The target is a bacteriocin immunity protein from Lactococcus: MEKFAISNDQEFLEILYNYALNLNIKDRERKIVQLGRKELENKVYSLSVANRMVASFQREAISSRLSKDTSVLYNSLKDYISKNIPLGTPRVAGINAAYDL

The starting binder is a nanobody (VHH), numbered sequentially along its chain rather than by an antibody scheme: QVQLQESGGGLVQPGGSLRLSCAASGSTSSISTMGWYRQAPGKQRELVAAINRAGDTIYADSVKGRFTISRDNAKNTVYLQMNSLKPEDTAVYYCTAQLSSYFLVYWGQGTQVTVSS

Folding the sequences together gives this model.
Amino acid sequence: MEKFAISNDQEFLEILYNYALNLNIKDRERKIVQLGRKELENKVYSLSVANRMVASFQREAISSRLSKDTSVLYNSLKDYISKNIPLGTPRVAGINAAYDL
Amino acid sequence: QVQLQESGGGLVQPGGSLRLSCAASGSTSSISTMGWYRQAPGKQRELVAAINRAGDTIYADSVKGRFTISRDNAKNTVYLQMNSLKPEDTAVYYCTAQLSSYFLVYWGQGTQVTVSS
């Protein structure tokens, strides 16, 4: 399953700038990318941003398949969350944290 | 390693036009997508437009119908034709170049566009 590592907040932000330029992703997926980028620029906690983006992509996937490039970002965000959330940490945004598109 | 050089910014009255250019140099054979972000005073950077080597384009909703992005692949140069300019288009415009679909973006230094009476 294709994914890439996200090592820190600056790298996360740069990845989202890059993904917004990607013409192979769907318009609604680009909106999710741009909402996440806006929150990172406002200094929202990066794990909360990653979690909201994952929830948003999961909601989109109910009605249609994610684009290939977005599925790579999705897997990478899940990996980032899993590697960086300590056991027992309270959920920041709850189960239905997805962005309003 | 890619260097981006922007030109064409300036002061223009509402309803006027400007054409921005951005030439890429260095290791340009790996550039896939070029585009423009802008940042207005006190605001975050926002995507304006992007174009790939095949000529496919995307635009922010706020500029559709007024701005046109184009590309000369032989010159590794991207252009932004900005028509029907409004005061809310006032911003620093940054050229960008994407080498990978998911990781690294190069940025120009930015060019000021000011739309004012």

The site was a mostly helical face of the target, centred on Y17 to L23. The nanobody's framework covered Y17 with Y37, R45 and W107, while its Q44 reached target K38, E41 and N42. CDR1 met target L21, CDR2 met L23 and R30, and CDR3 lay across F4, E11, I15, N18, Y19 and L21. All structures and binding outcomes here were computed by a model, and none was measured.

The first mutant, N52->D + L104->F, was predicted to improve binding over the start. In CDR2, D52 packed on target L23 just as the asparagine had. In CDR3, the leucine had only grazed target N18, and the larger phenylalanine grazed E14 as well. Such small shifts hardly explain the gain, and neither edit can be credited alone. Both were carried into the running best.

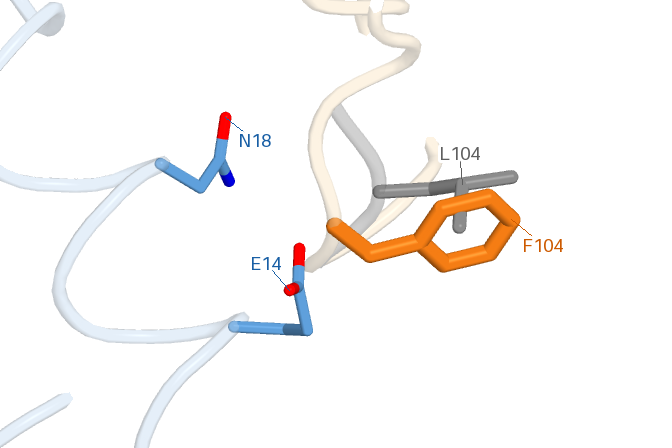
L104->F beside target E14 and N18, with the old side chain gray, the new one orange and target residues blue. Dashes in these pictures mark polar contacts in a single prediction; the discussion ignores those that don't recur across predictions.

D56->E + T57->I was expected to be a weaker binder than the running best. Both CDR2 positions only brushed target L23, before and after. The longer acid and the greasier side chain found nothing new to hold, but the contacts do not say why they cost anything.

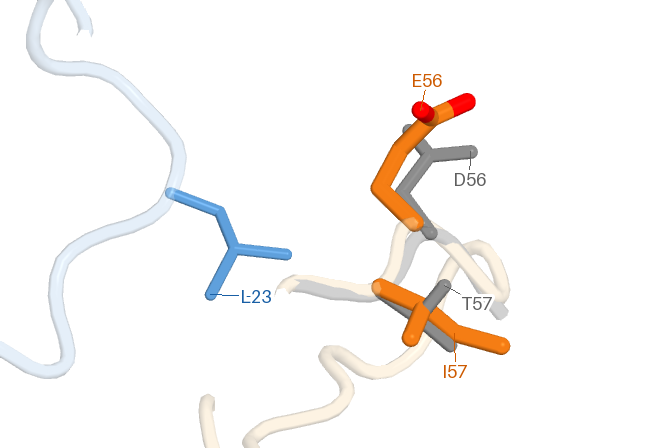
D56->E + T57->I near target L23.

A50->D + F104->R was predicted to impair binding severely, and the model could not place the mutant with confidence. Binder A50, in CDR2, had sat at the edge of target L21 and L23, and F104 near E14 and N18. A carboxylate beside two leucines may have been costly to strip of water, though the arginine could also have been responsible.

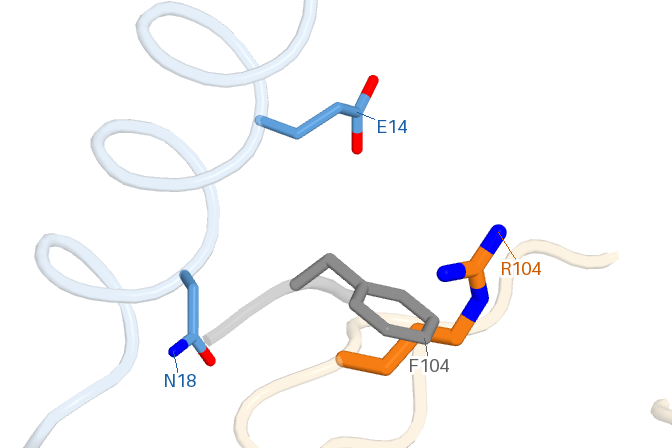
F104->R near target E14 and N18, with the mutant laid onto the earlier design's pose.

With F103->I + V105->A, both in CDR3, the predicted effect was positive. F103 had lain on target E11 and I15, whereas I103 packed on F4 and hydrogen-bonded to N18 through its backbone. A105 gave up the valine's packing on N18 and L21, but binder A50, I58 and Q98 now packed on L21, although Q98 lost its hydrogen bonds to N18. The smaller side chains may have let the binder settle differently around that leucine. This became the running best.

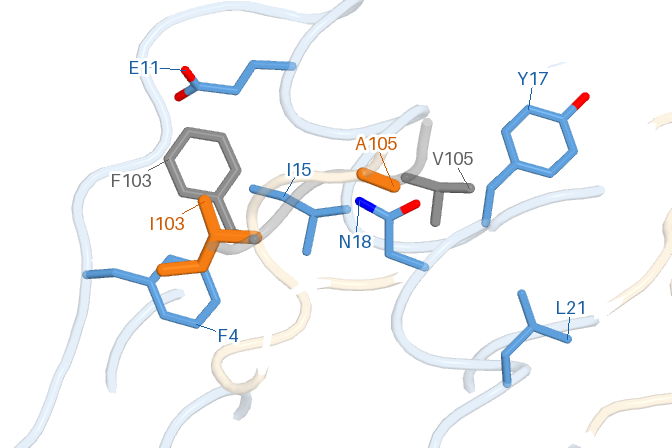
F103->I + V105->A among target F4, E11, I15, Y17, N18 and L21.

D52->L + Q98->Y was far less likely to bind, by the model, and gave no reliable complex. Binder D52 had rested on target L23, and Q98, in CDR3, on N18 and L21. Leucine against leucine looks reasonable, but it removed a charge, and the tyrosine brought a rigid ring into the middle of the interface. Either could have been the trouble.

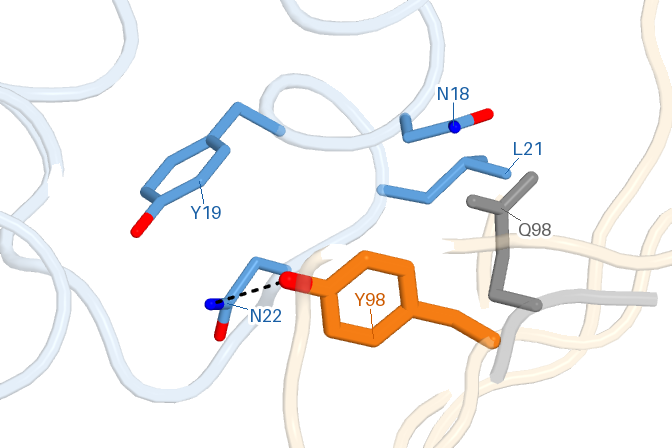
Q98->Y near target N18, Y19, L21 and N22.

T33->I + A50->L was expected to be a much weaker binder, with no dependable docked structure. Binder T33, in CDR1, had skimmed target L21 and L23, and A50 had packed on L21. Hydrophobic side chains suit those leucines chemically, so a lack of room is the likelier explanation.

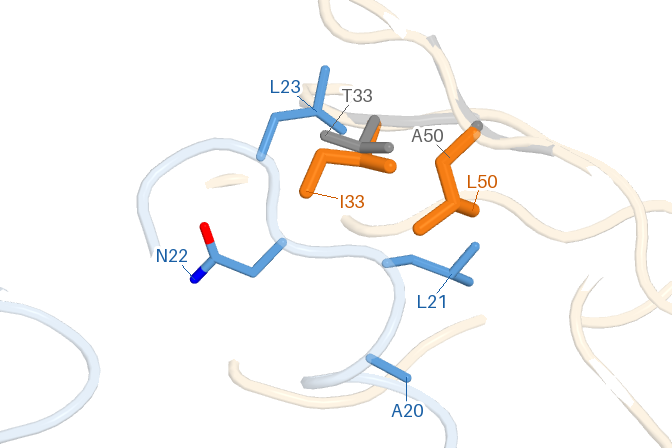
T33->I + A50->L near target A20, L21, N22 and L23, with the mutant laid onto the earlier design's pose.

For Q98->G + A105->R, the predicted effect was strongly negative, and the binding geometry was left uncertain. Glycine removed the side chain that had packed on target N18 and L21, and may have loosened CDR3. Arginine put a long, charged group where alanine had just reached N18.

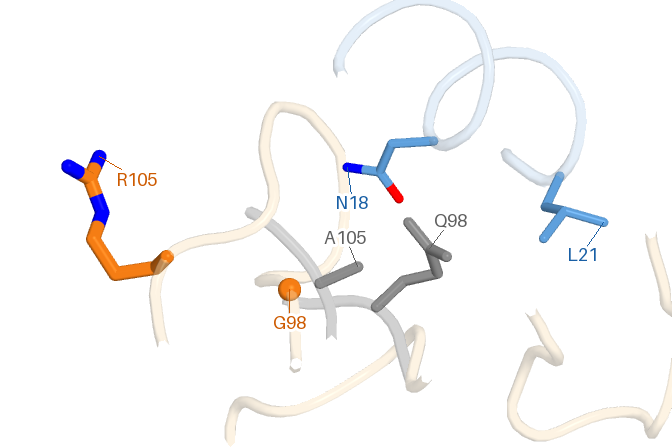
Q98->G + A105->R near target N18 and L21.

Y102->P + I103->F was predicted to impair binding. Binder Y102, in CDR3, had packed on target N18, Y19 and N22. Proline kept Y19 and made a backbone hydrogen bond to N18, while F103 reproduced the isoleucine's contacts with F4 and N18. Binder T96 picked up L21 as Q98 left it to bond with the N18 backbone. The lost tyrosine surface is a plausible cause, though not an isolated one.

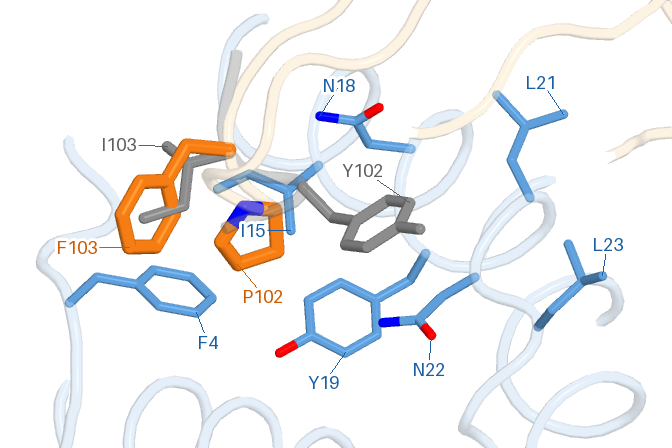
Y102->P + I103->F among target F4, I15, N18, Y19, L21, N22 and L23.

The model rated A50->P + D52->Y much less likely to bind and settled on no convincing pose. The original residues had packed on target L21 and L23, respectively. Proline could have distorted the strand entering CDR2, and tyrosine could have been too large beside L23.

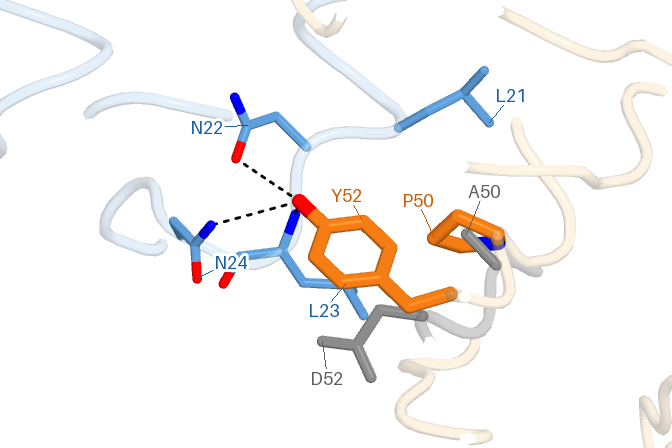
A50->P + D52->Y near target L21, N22, L23 and N24.

T33->W + Q98->M was predicted to impair binding greatly, again without a trustworthy complex. Binder T33 had made only glancing contact with target L21 and L23, and Q98 had packed on N18 and L21. Tryptophan may have overfilled the space by the leucines, while methionine kept roughly the glutamine's length but lost its amide.

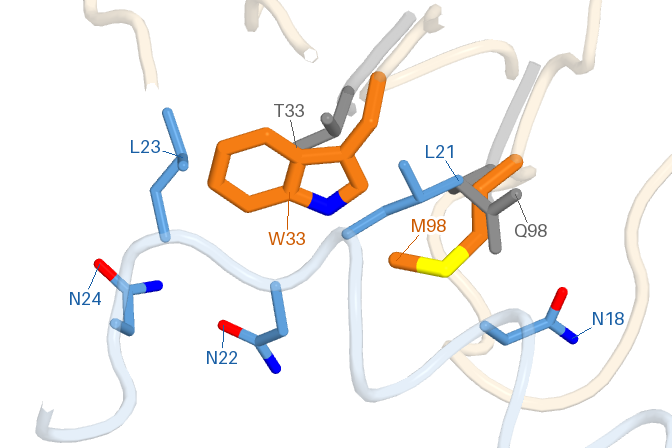
T33->W + Q98->M near target N18, L21, N22, L23 and N24.

D52->E + Y102->N was expected to be a weaker binder. E52 kept the charge and the packing on target L23. N102 stayed on Y19 and hydrogen-bonded to N22, but no longer packed on N18 or N22. Binder L47 gained A20, and Q98 traded L21 for a bond to the N18 backbone. The new polar contacts apparently did not make up for the missing ring, the longer acid, or both.

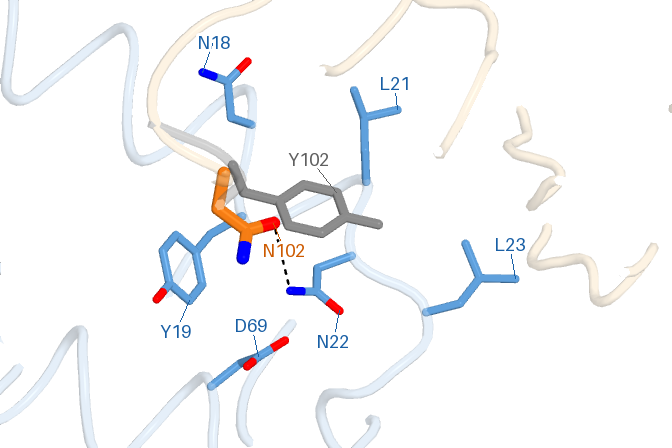
Y102->N among target N18, Y19, L21, N22, L23 and D69.

With Q98->M + Y102->I, the predicted effect was negative. M98 packed on target N22 instead of N18 and L21, and I102 retained only Y19. Binder A50 and I58 came off L21, although L47, T96 and I103 gained A20, L21 and I15, respectively. Since methionine at 98 allowed a pose here, the tryptophan at 33 was probably the larger problem in their earlier pairing.

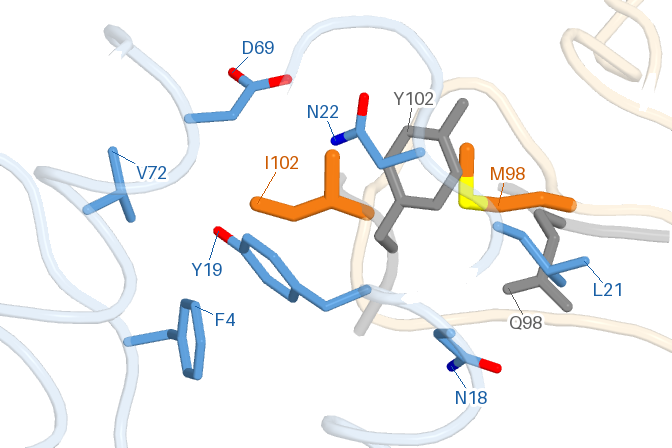
Q98->M + Y102->I among target F4, N18, Y19, L21, N22, D69 and V72.

A50->R + D56->Y was far less likely to bind, by the model, which found no secure placement. Binder A50 had packed on target L21, whereas D56 had been peripheral to L23. Acidic, hydrophobic, cyclic and basic replacements at 50 had now all accompanied a collapse. That suggests a tight space, although each came with another edit.

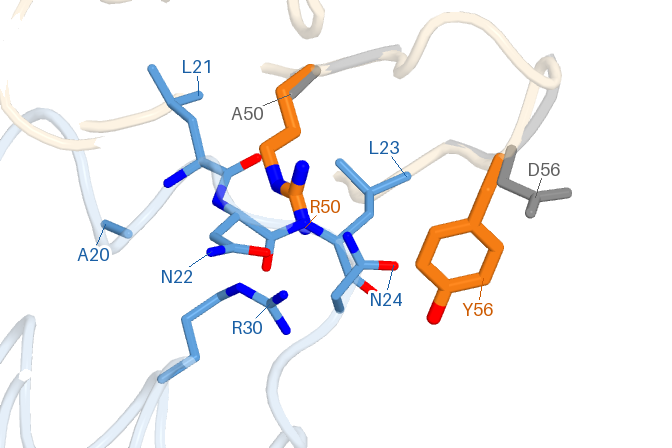
A50->R + D56->Y near target A20, L21, N22, L23, N24 and R30, with the mutant laid onto the earlier design's pose.

I103->H + F104->L was predicted to impair binding. H103 kept the backbone hydrogen bond to target N18 but lost the packing on F4. L104 packed on E14, where the phenylalanine had merely grazed N18. Binder L47 and T96 gained A20 and L21, and Y102 slipped off N18 and N22. These mixed changes give no clear reason for the decline.

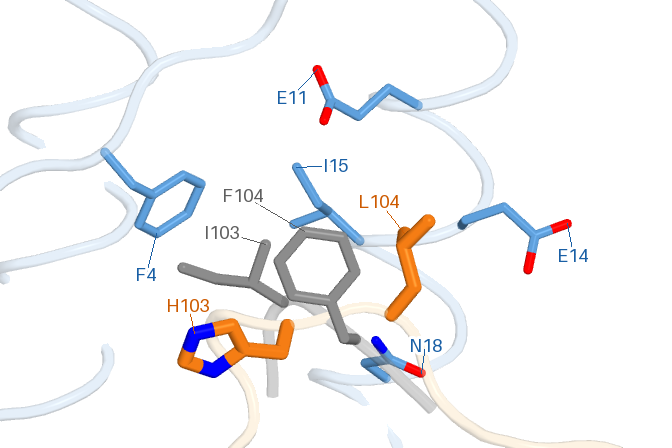
I103->H + F104->L among target F4, E11, E14, I15 and N18.

I58->W + I103->S was expected to be a stronger binder. In CDR2, I58 had touched target L21, L23 and R30, while W58 packed on R30 alone, where an indole could favorably face the arginine's positive charge. S103 left F4 but kept the backbone bond to N18. Binder T33 gained L21 as A50 lost it, L47 gained A20, and Q98 bonded to the N18 backbone. Y102 left N18 and N22 and now lay against F4, Y19, D69 and V72, perhaps using room the serine had freed. Both edits entered the running best, with the credit undivided.

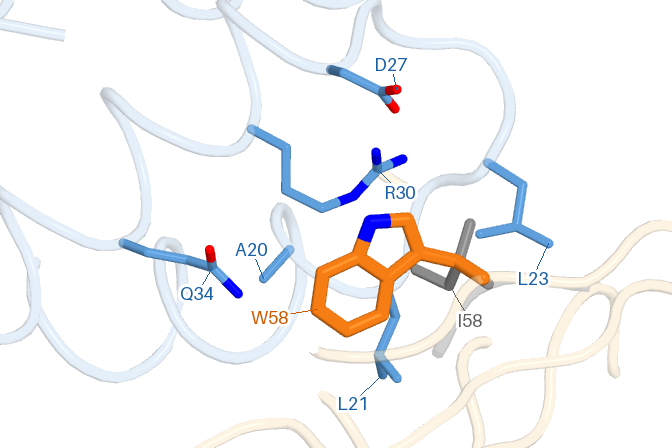
I58->W among target A20, L21, L23, D27, R30 and Q34.

For W58->D + Y102->I, the predicted effect was sharply negative, and no pose was credible. Aspartate might have paired with target R30, but it could not supply the tryptophan's broad surface. Isoleucine removed both the ring that had packed on F4, Y19, D69 and V72 and the hydroxyl available to bond with D69.

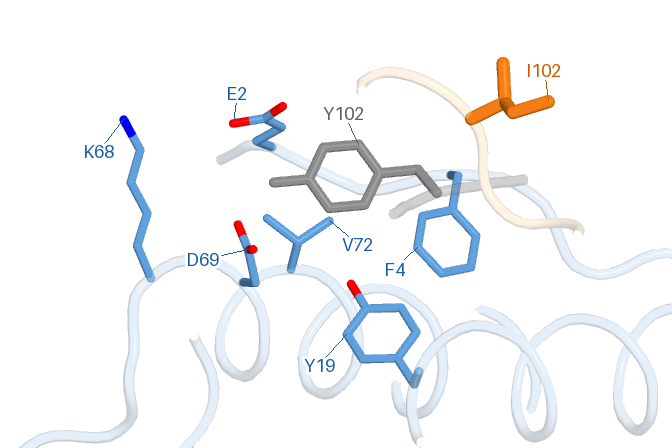
Y102->I near target E2, F4, Y19, K68, D69 and V72.

S101->D + S103->T was less likely to bind, by the model. In CDR3, S101 had hydrogen-bonded to target N22 and, through its backbone, to N18, but D101 held no consistent contact. T103 packed on F4 and I15 in place of its backbone bond to N18. Binder T96 gained L21, but S100 lost its bond to N18, and F104 came off E11 and E14. The added packing seemingly could not repay the disrupted hydrogen bonding.

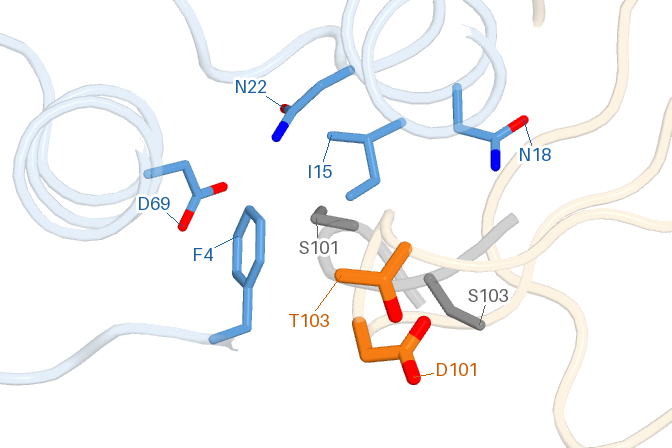
S101->D + S103->T among target F4, I15, N18, N22 and D69.

Y102->L + S103->F was predicted to impair binding. L102 only brushed target N18, abandoning the tyrosine's packing on F4, Y19, D69 and V72 and its bond to D69. F103 reached F4 and kept its backbone bond to N18, but binder S100 and S101 lost their hydrogen bonds to the target. A ring at 103 apparently did not substitute for one at 102.

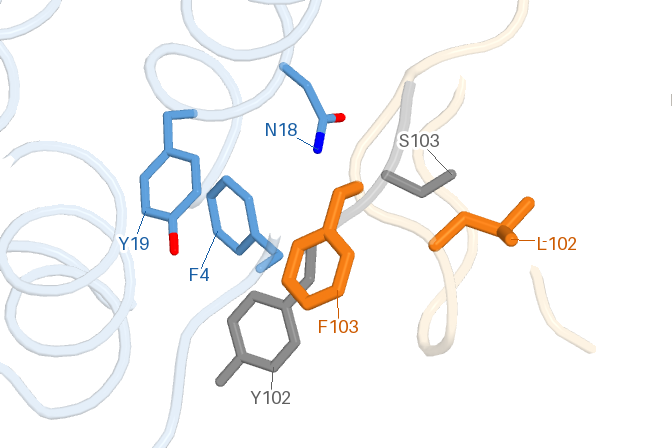
Y102->L + S103->F near target F4, N18 and Y19, with the old binder laid onto the new pose.

The best design overall came from the I58->W + I103->S mutant, and differed from the start by N52->D + I58->W + F103->S + L104->F + V105->A. It was predicted to bind far better than the start, with a confidently modelled interface: QVQLQESGGGLVQPGGSLRLSCAASGSTSSISTMGWYRQAPGKQRELVAAIDRAGDTWYADSVKGRFTISRDNAKNTVYLQMNSLKPEDTAVYYCTAQLSSYSFAYWGQGTQVTVSS

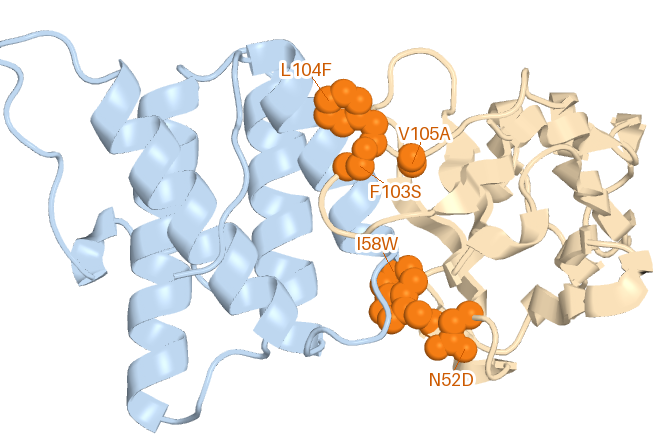
The whole final complex, with the target pale blue, the binder pale orange and side chains that differ from the start as orange spheres.

The predictions favored a CDR3 that wrapped target N18 in hydrogen bonds, from the Q98 side chain and the backbone of S100, S101 and S103, with S101 also bonding to N22. They favored tyrosine at binder 102, against F4, Y19 and V72 and bonded to D69, and every mutant that replaced it was expected to bind more weakly. The best design also had aromatic side chains at 58, on R30, and at 104, on E11, E14 and I15, with small ones at 103 and 105. Its framework contacts through Y37, Q44, R45, L47 and W107 persisted from the start, though no edit tested them.

Around target L21 and L23, the predictions favored compact residues, namely binder T33, A50 and D52. They argued against adding bulk there, putting a charge at 50, replacing Q98, or introducing arginine at 104 or 105. Because the edits always came in pairs, these preferences are inferences, best supported where several different replacements pointed the same way.